The target is a putative succinyl-CoA:3-ketoacid coenzyme A transferase subunit A from the Terrabacteria group. Its binding site combines a helix bearing aromatic side chains, a methionine-containing strand and neighbouring loops, one of them acidic.

Target sequence: MAKILSPEEAVKLISSDSSIMIGGFGNIGNPKKMIDLIADTELKNLTIIANDLGTPNVGLGRLVRNRQIKQAIGSYFTYNTEAAELYFEGKLNLKMMPQGTFAESIRAGGCGIGGFYTRVGVGSEVTEGWETKEINGRQYVFVEPIKADFAILRAKKADRLGNLVYERTARNFNPIMATAAKFTIVEVDEIVEPGTFSPEEIVTPFIYVDVIVPVGRGE

The binder is a 64-residue helical minibinder that meets this site mainly through its second helix.

Starting sequence: GEREIVLEFLRALNRHPDDAEKADYAMMKAAKKRGLDFKEFERLKAKAERMYANGEYDPEEISQ

In silico complex, binder last:
Amino acid sequence: MAKILSPEEAVKLISSDSSIMIGGFGNIGNPKKMIDLIADTELKNLTIIANDLGTPNVGLGRLVRNRQIKQAIGSYFTYNTEAAELYFEGKLNLKMMPQGTFAESIRAGGCGIGGFYTRVGVGSEVTEGWETKEINGRQYVFVEPIKADFAILRAKKADRLGNLVYERTARNFNPIMATAAKFTIVEVDEIVEPGTFSPEEIVTPFIYVDVIVPVGRGE
Amino acid sequence: GEREIVLEFLRALNRHPDDAEKADYAMMKAAKKRGLDFKEFERLKAKAERMYANGEYDPEEISQ
């Protein structure tokens, strides 16, 4: 059974020098309250695993400006010009992956898959230096799985056990990230009683959820 | 010099015609390897993007 904590209690569980998966795609499906609270802390040397770093000084962009991030791993970073500048100064490491490969690396981490071969990105700068293999006359690159110490996610609803339902496109990276972290914290609009969800609508089973944070509707 | 860097940026744009983020990342990596600062990078990137959009390049030269 997942613990129910306030955002302020939950942020205290995060440690410096840790890796954190952050759900969302652009400004959709992000755990905005938890991100803002992390930005208000002295947490540092974080490895952020996220689709993007947003825009300067908004959401994850606040963590960029605060110099809280040592490394970011994801698929869409150049939109944040402050992150790009820090990269040139050697103050932020950026590891970019093709978006589909990024998603599958997380899924592999959650499933205990030790890696996989893909044709995506063969010969490109984003996979430069990666192991390659010829399979049936075609070149593939080897992709390593991604795991994290924490996942901080956003869902529409949770029951008191920790089963999650998502809202349409706000699902995005949240479900696979829940499976790939040692400790998963989820912001939700609403908490309901067990039995409220049909089994078919549950996207993330409660076994992947450690903490539920009620934050209200999708702001 | 600048001409070589712009050519390298044009090649990155040509390799990633439908993926602005991959093209940007490729140009950033190239710029960093050549010791450019962020301001120089932004200026030369803007130049390459303008040339690419306007077709101001030799197709055979950027297909590398």

All structures and binding outcomes here are computed predictions, not measurements. Each variant is built on the best design so far, called the current lead, and compared with it. Substitutions are always in the binder.

Problem: Glu21, in helix 2, rests against the target's Tyr76, Thr78 and Met96, and hydrogen-bonds to the Thr78 side chain and the backbone of Phe77 and Thr78. Is Glu21Tyr expected to keep, gain or lose binding?

Solution: It is predicted to lose binding, so the starting design stays. No reliable bound arrangement emerges, perhaps because the ring is too bulky to fit against this loop.

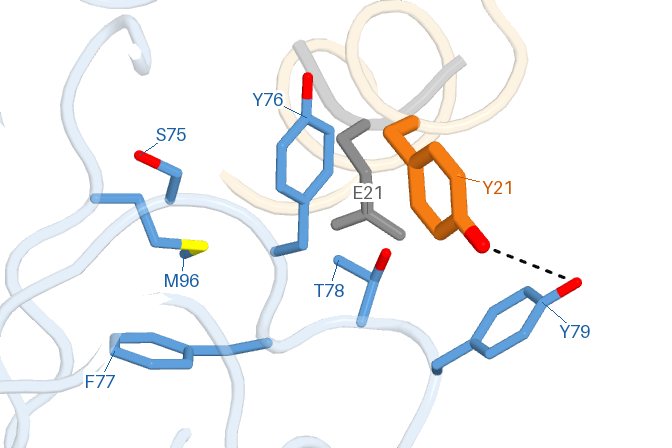
Glu21Tyr, with the old side chain gray, the new one orange and target residues, including Tyr76, Phe77 and Thr78, blue. Throughout, dashed lines are the polar contacts of just the one model drawn; the description keeps to bonds found in a majority of the models.

Problem: Lys22, in helix 2, touches the target's Pro98. What is the net effect of Lys22Met?

Solution: A large predicted gain in binding makes this the current lead. Met22 contacts the target's Met96, Met97, Pro98 and Val126, suggesting that an uncharged, flexible chain suits this hydrophobic patch. The binder also adds hydrogen bonds from His16 to target Ser124 and from Tyr25 to the target's Met96 backbone.

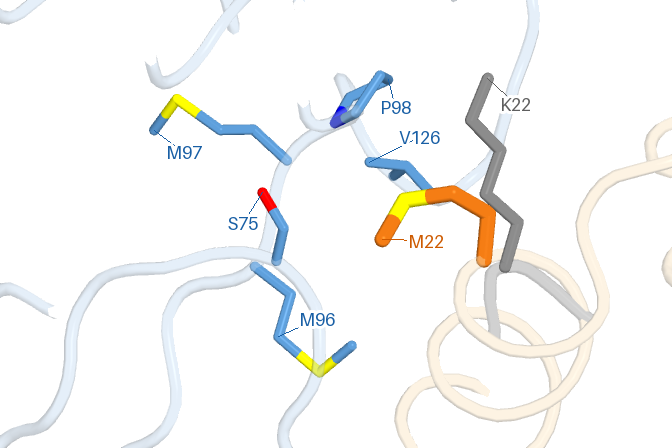
Lys22Met beside target Met96, Met97, Pro98 and Val126.

Problem: Phe38, in helix 3, lies against Ala84, Glu85 and Phe88 on the target's helix. Does Phe38Tyr compromise binding?

Solution: No, predicted binding is intact, though without a gain the lead stays as it is. Tyrosine touches the same residues, so the shared ring probably does the work.

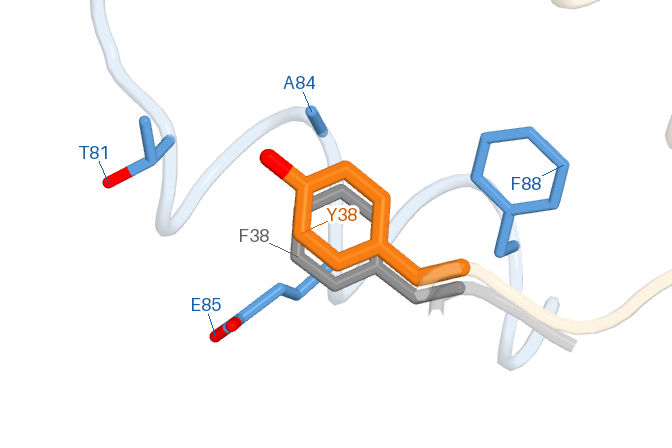
Phe38Tyr beside target Ala84, Glu85 and Phe88.

Problem: Tyr25, in helix 2, hydrogen-bonds to the target backbone at Leu94 and Met96 and contacts Lys95, Met96 and Val126. Does Tyr25Ile improve the fit?

Solution: No, modelled binding is about the same, and Tyr25 stays. Isoleucine still touches target Met96 and Val126 but makes neither hydrogen bond. The binder's Lys29 may compensate, as it now bonds to the backbone of those same residues.

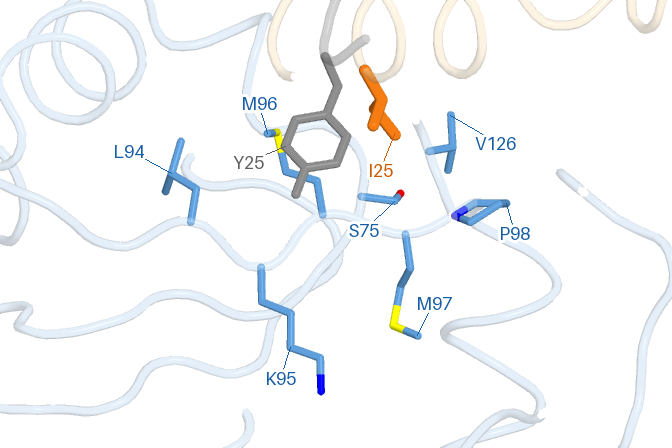
Tyr25Ile beside target Leu94, Lys95, Met96 and Val126.

Problem: Lys29, in helix 2, hydrogen-bonds to the backbone of target Glu125. Should Lys29Thr keep, gain or lose binding?

Solution: It is expected to lose binding and is set aside. Threonine touches Glu125 without the hydrogen bond, probably for lack of reach. The binder's Glu21 also loses its bond to the target's Thr78 backbone.

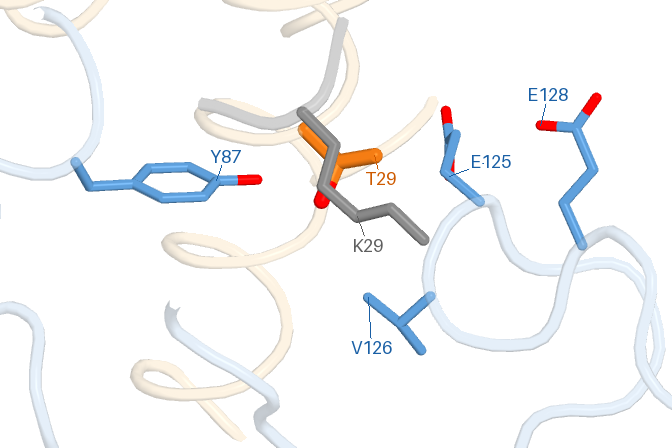
Lys29Thr beside target Glu125, Val126 and Glu128.

Problem: Lys32, in helix 2, lies against the target's Tyr87 and Phe88 and hydrogen-bonds to the Tyr87 backbone. What is the net effect of Lys32Tyr?

Solution: A net loss in binding is predicted, so Lys32 stays. Tyrosine touches both aromatic residues but drops the hydrogen bond. Lysine seems to fit because it offers both a hydrocarbon stem for packing and an amine for bonding.

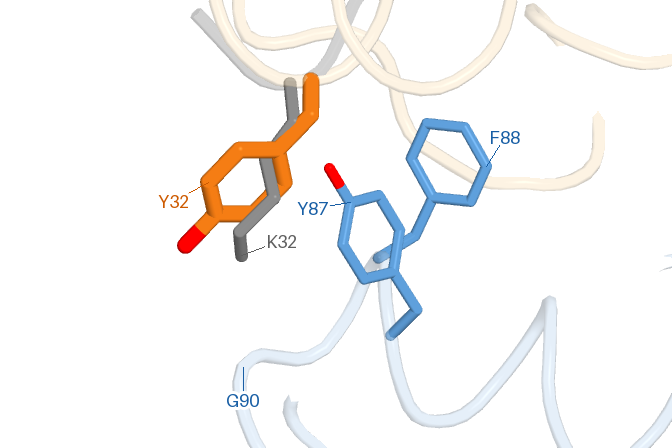
Lys32Tyr beside target Tyr87, Phe88 and Gly90.

Problem: The binder's loop residue His16 hydrogen-bonds to target Ser124. Its Tyr25 bonds to the target's strand, Lys32 bonds to target Tyr87, and Phe38 leans on the target's helix. Do His16Glu, Tyr25Val, Lys32Val and Phe38Asn together compromise binding?

Solution: Yes, predicted binding is severely compromised, and the lead is unchanged. The binder cannot be placed with confidence. Removing aromatic packing and several hydrogen-bonding groups at once is a plausible cause, but no single substitution can be blamed.

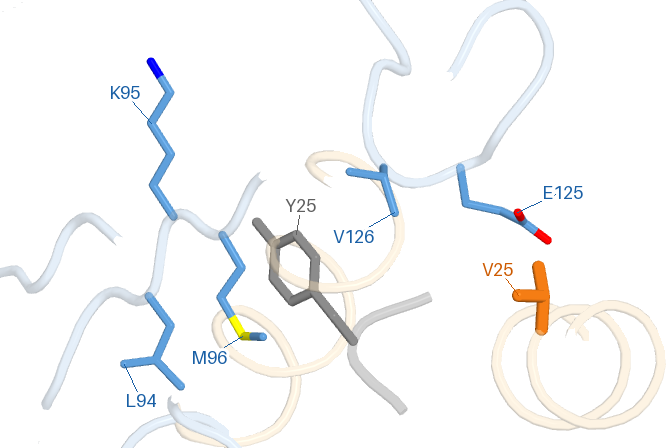
Tyr25Val, with the variant laid onto the earlier design's pose, beside target Leu94, Met96 and Val126.

Problem: The binder's Glu8, in helix 1, grazes target Glu125. Its loop residue Asp37 grazes target Phe88, against which its Phe41, in helix 3, and Lys32 both rest, with Lys32 also bonding to target Tyr87. Do Glu8Asn, Lys32Arg, Asp37Val and Phe41Arg improve complementarity?

Solution: No, computed binding worsens greatly, and none is kept. There is no trustworthy bound model to inspect. Two arginines may disrupt the packing around the target's Phe88, but the four effects cannot be separated.

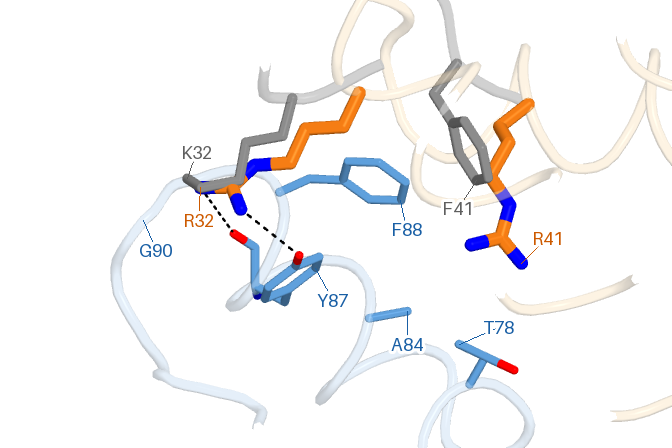
Lys32Arg and Phe41Arg beside target Ala84, Tyr87 and Phe88.

Problem: In the current lead, Glu21 touches the target's Tyr76 and Thr78 and hydrogen-bonds to Thr78. Is Glu21Gly likely to keep, gain or lose binding?

Solution: It is predicted to keep binding, without displacing the lead. Glycine only brushes target Thr78 and Met96. Several polar contacts disappear elsewhere, while the binder's Glu8 engages target Glu125. Glutamate thus appears dispensable, which supports crowding as the trouble with tyrosine here.

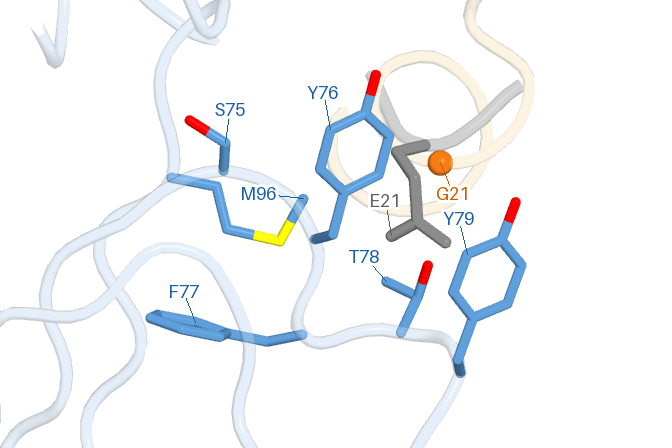
Glu21Gly beside target Tyr76, Thr78 and Met96.

Problem: Asp24, in helix 2, touches and hydrogen-bonds to target Thr78. What does Asp24Thr do to binding overall?

Solution: It gives a predicted net gain and joins Met22 in the current lead. Threonine keeps the packing without the hydrogen bond, and a neutral side chain may be easier to bury here. The binder's Glu8 now bonds to the backbone of target Glu125, despite their like charges. Meanwhile Arg15 loses its salt bridge to that glutamate and His16 its bond to target Ser124, so the contacts alone do not explain the gain.

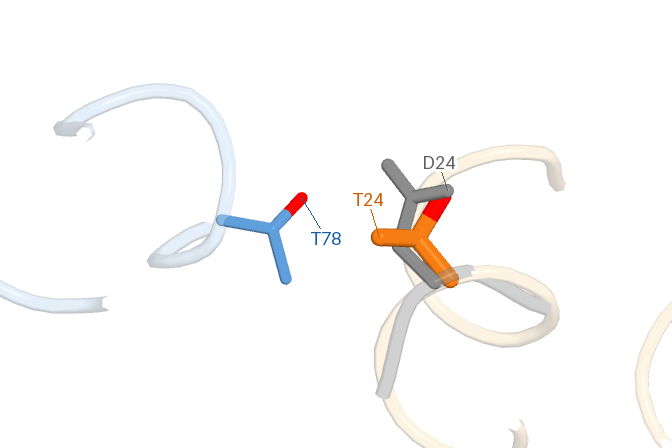
Asp24Thr beside target Thr78.

Problem: Tyr25 now contacts the target's Leu94, Lys95, Met96 and Val126, retaining both backbone hydrogen bonds. Does Tyr25Leu compromise binding?

Solution: Yes, modelled binding weakens, and tyrosine is retained. Leucine touches only Met96, and the binder's Glu21 and Met22 also lose contacts. Unlike with isoleucine, no new hydrogen bond to the target's strand appears, which may account for the difference.

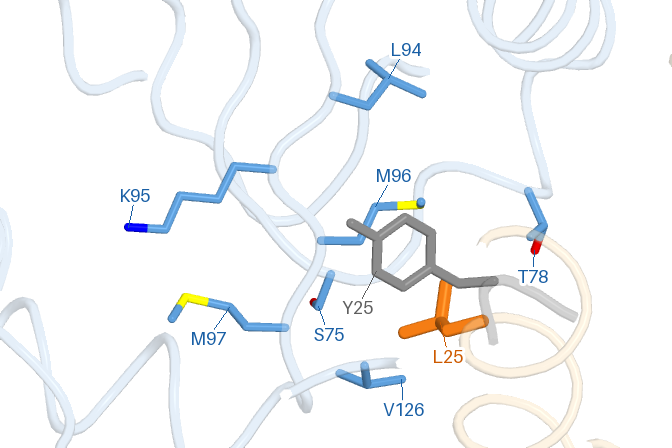
Tyr25Leu beside target Leu94, Lys95, Met96 and Val126.

Problem: With Thr24 in the binder, Phe38 still meets the target's Ala84, Glu85 and Phe88. Does Phe38Tyr improve the interface in this setting?

Solution: No, predicted binding is essentially unchanged, and the lead stands. The contacts are again the same, so the hydroxyl seems to add little.

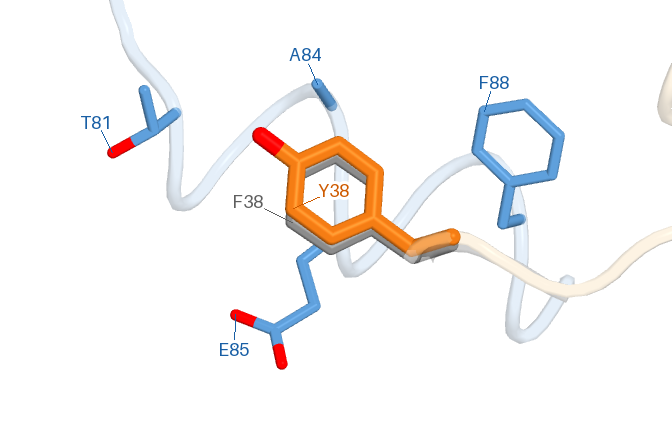
Phe38Tyr with target Thr81, Ala84, Glu85 and Phe88.

Problem: The binder's His16 now has no steady partner. In helix 2, Ala30 touches target Glu125 and Ala31 touches target Phe88, while Phe38 sits on the target's helix. Should His16Leu, Ala30Ile, Ala31Gly and Phe38Tyr together keep, gain or lose binding?

Solution: They are expected to gain binding, and all four enter the current lead. Leu16 reaches target Ser124, Ile30 and Tyr38 keep their predecessors' partners, and Gly31 scarcely meets target Phe88. The binder also recovers the Arg15 salt bridge to target Glu125 and the Lys32 bond to the target's Tyr87 backbone. Phe38Tyr was neutral alone, so the gain probably involves the others, though none can be singled out.

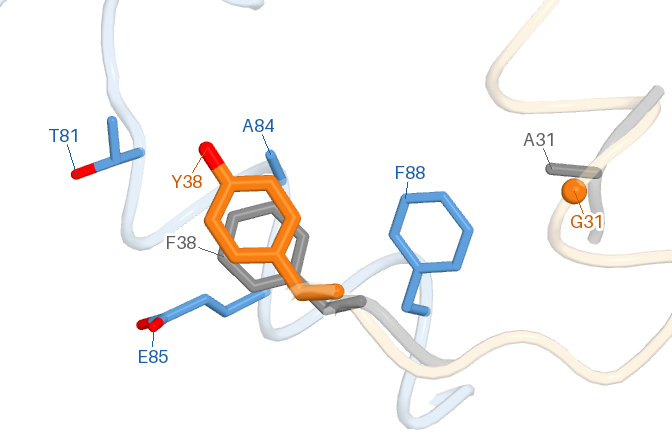
Phe38Tyr and Ala31Gly beside target Ala84, Glu85 and Phe88.

Problem: Arg50, in helix 3, makes no lasting contact with the target. What is the net effect of Arg50Glu?

Solution: No net effect on binding is predicted, and Arg50 stays. Glutamate finds no partner either, so this charge is probably too remote to matter, although the binder's Tyr25 loses its packing against target Leu94.

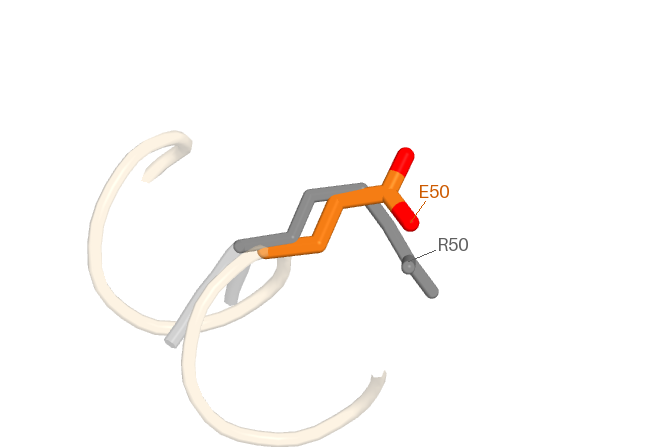
Arg50Glu, with no target residue close enough to be drawn.

Problem: The binder's Glu21 hydrogen-bonds to target Phe77 and Thr78, and its Lys29 to target Glu125. Its loop residue Leu36 skims target Phe88, which Phe41 contacts more fully. Do Glu21Lys, Lys29Asn, Leu36Met and Phe41Trp compromise binding?

Solution: Yes, computed binding falls sharply, and the set is dropped. Lys21 touches only target Tyr76, and the binder's Met22 leaves target Met96 and Met97. Asn29 keeps the backbone bond and adds one to target Tyr87, while Met36 and Trp41 behave like their predecessors. The losses around binder positions 21 and 22 are a plausible cause, but this variant does not isolate them.

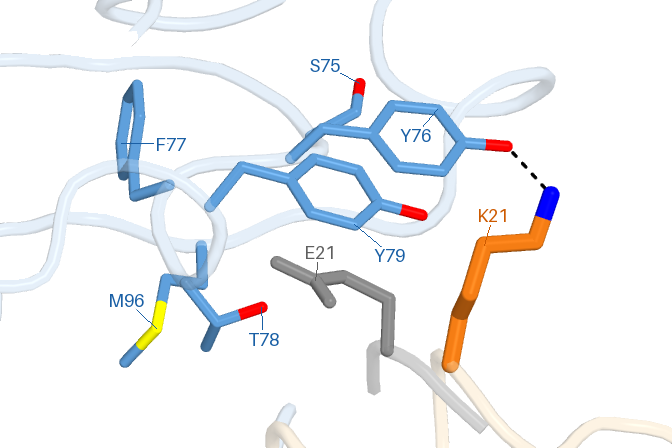
Glu21Lys beside target Tyr76, Phe77, Thr78 and Met96.

Problem: The binder's Phe41 rests against target Phe88. Does Phe41Trp alone improve complementarity?

Solution: No, modelled binding is about the same, and Phe41 stays. Tryptophan keeps the contact, suggesting that either ring serves and that this substitution alone did not cause the preceding loss.

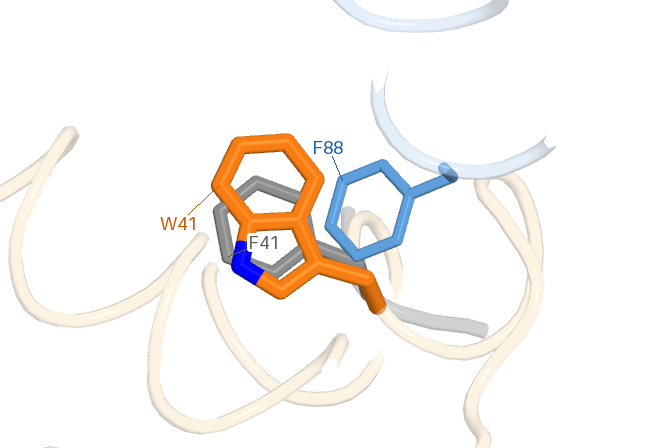
Phe41Trp beside target Phe88.

Problem: Tyr25 still bonds to the target backbone at Leu94 and Met96 and lies against the strand and Val126. Is Tyr25Leu expected to keep, gain or lose binding in the current lead?

Solution: It is predicted to lose binding by a wide margin, so Tyr25 stays. Leucine contacts target Met96, Met97, Pro98 and Val126, and the binder's Lys29 bonds to the Val126 backbone. However, nothing replaces the bonds to the strand, and the binder's Glu21 loses its backbone bonds to target Phe77 and Thr78. The new hydrophobic contacts apparently cannot make up for this.

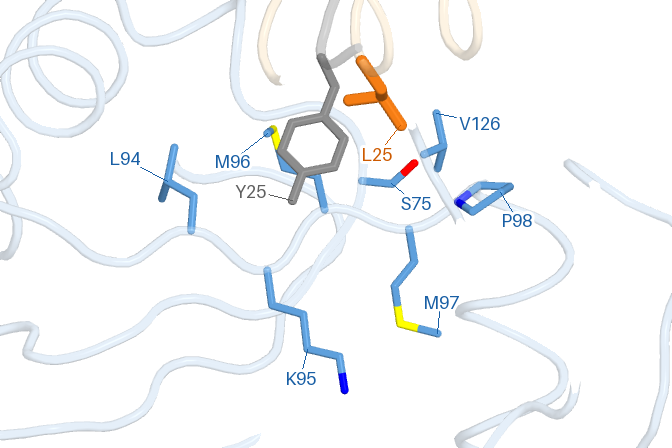
Tyr25Leu with target Leu94, Met96, Met97, Pro98 and Val126.

The best design overall carries His16Leu, Lys22Met, Asp24Thr, Ala30Ile, Ala31Gly and Phe38Tyr. It has a confidently modelled interface and is predicted to bind far better than the start.

Final sequence: GEREIVLEFLRALNRLPDDAEMATYAMMKIGKKRGLDYKEFERLKAKAERMYANGEYDPEEISQ

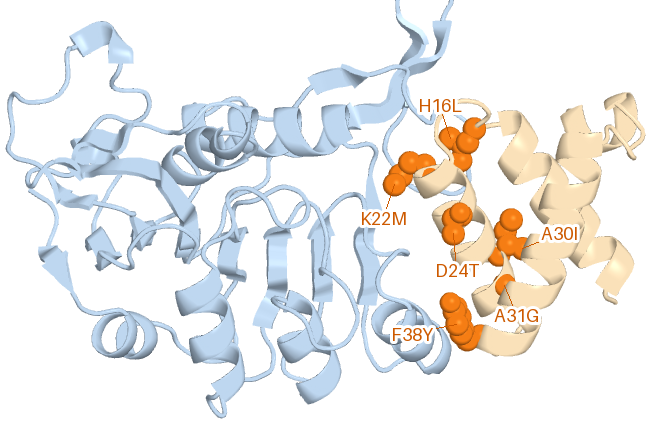
The whole final complex, with the target pale blue, the binder pale orange and side chains that differ from the start as orange spheres.

The predictions favor a binder that combines hydrophobic packing with hydrogen bonds to the target's backbone. The clearest preferences are methionine at binder position 22, covering the target's Met96, Met97, Pro98 and Val126, and threonine over aspartate at 24, against target Thr78. Tyr25, Lys29 and Lys32 supply backbone bonds to the target's strand, acidic loop and helix, respectively. Around target Phe88, the binder's Met28 packs alongside aromatic rings at 38 and 41, where some variation in the ring is tolerated. Leu16, Ile30 and Gly31 are supported only as a group with Tyr38.

The predictions disfavor tyrosine at binder positions 21 and 32, threonine at 29 and leucine at 25, although glycine at 21 and isoleucine at 25 are tolerated in an earlier lead. More broadly, they argue against giving up a bond to the target's backbone unless another takes its place.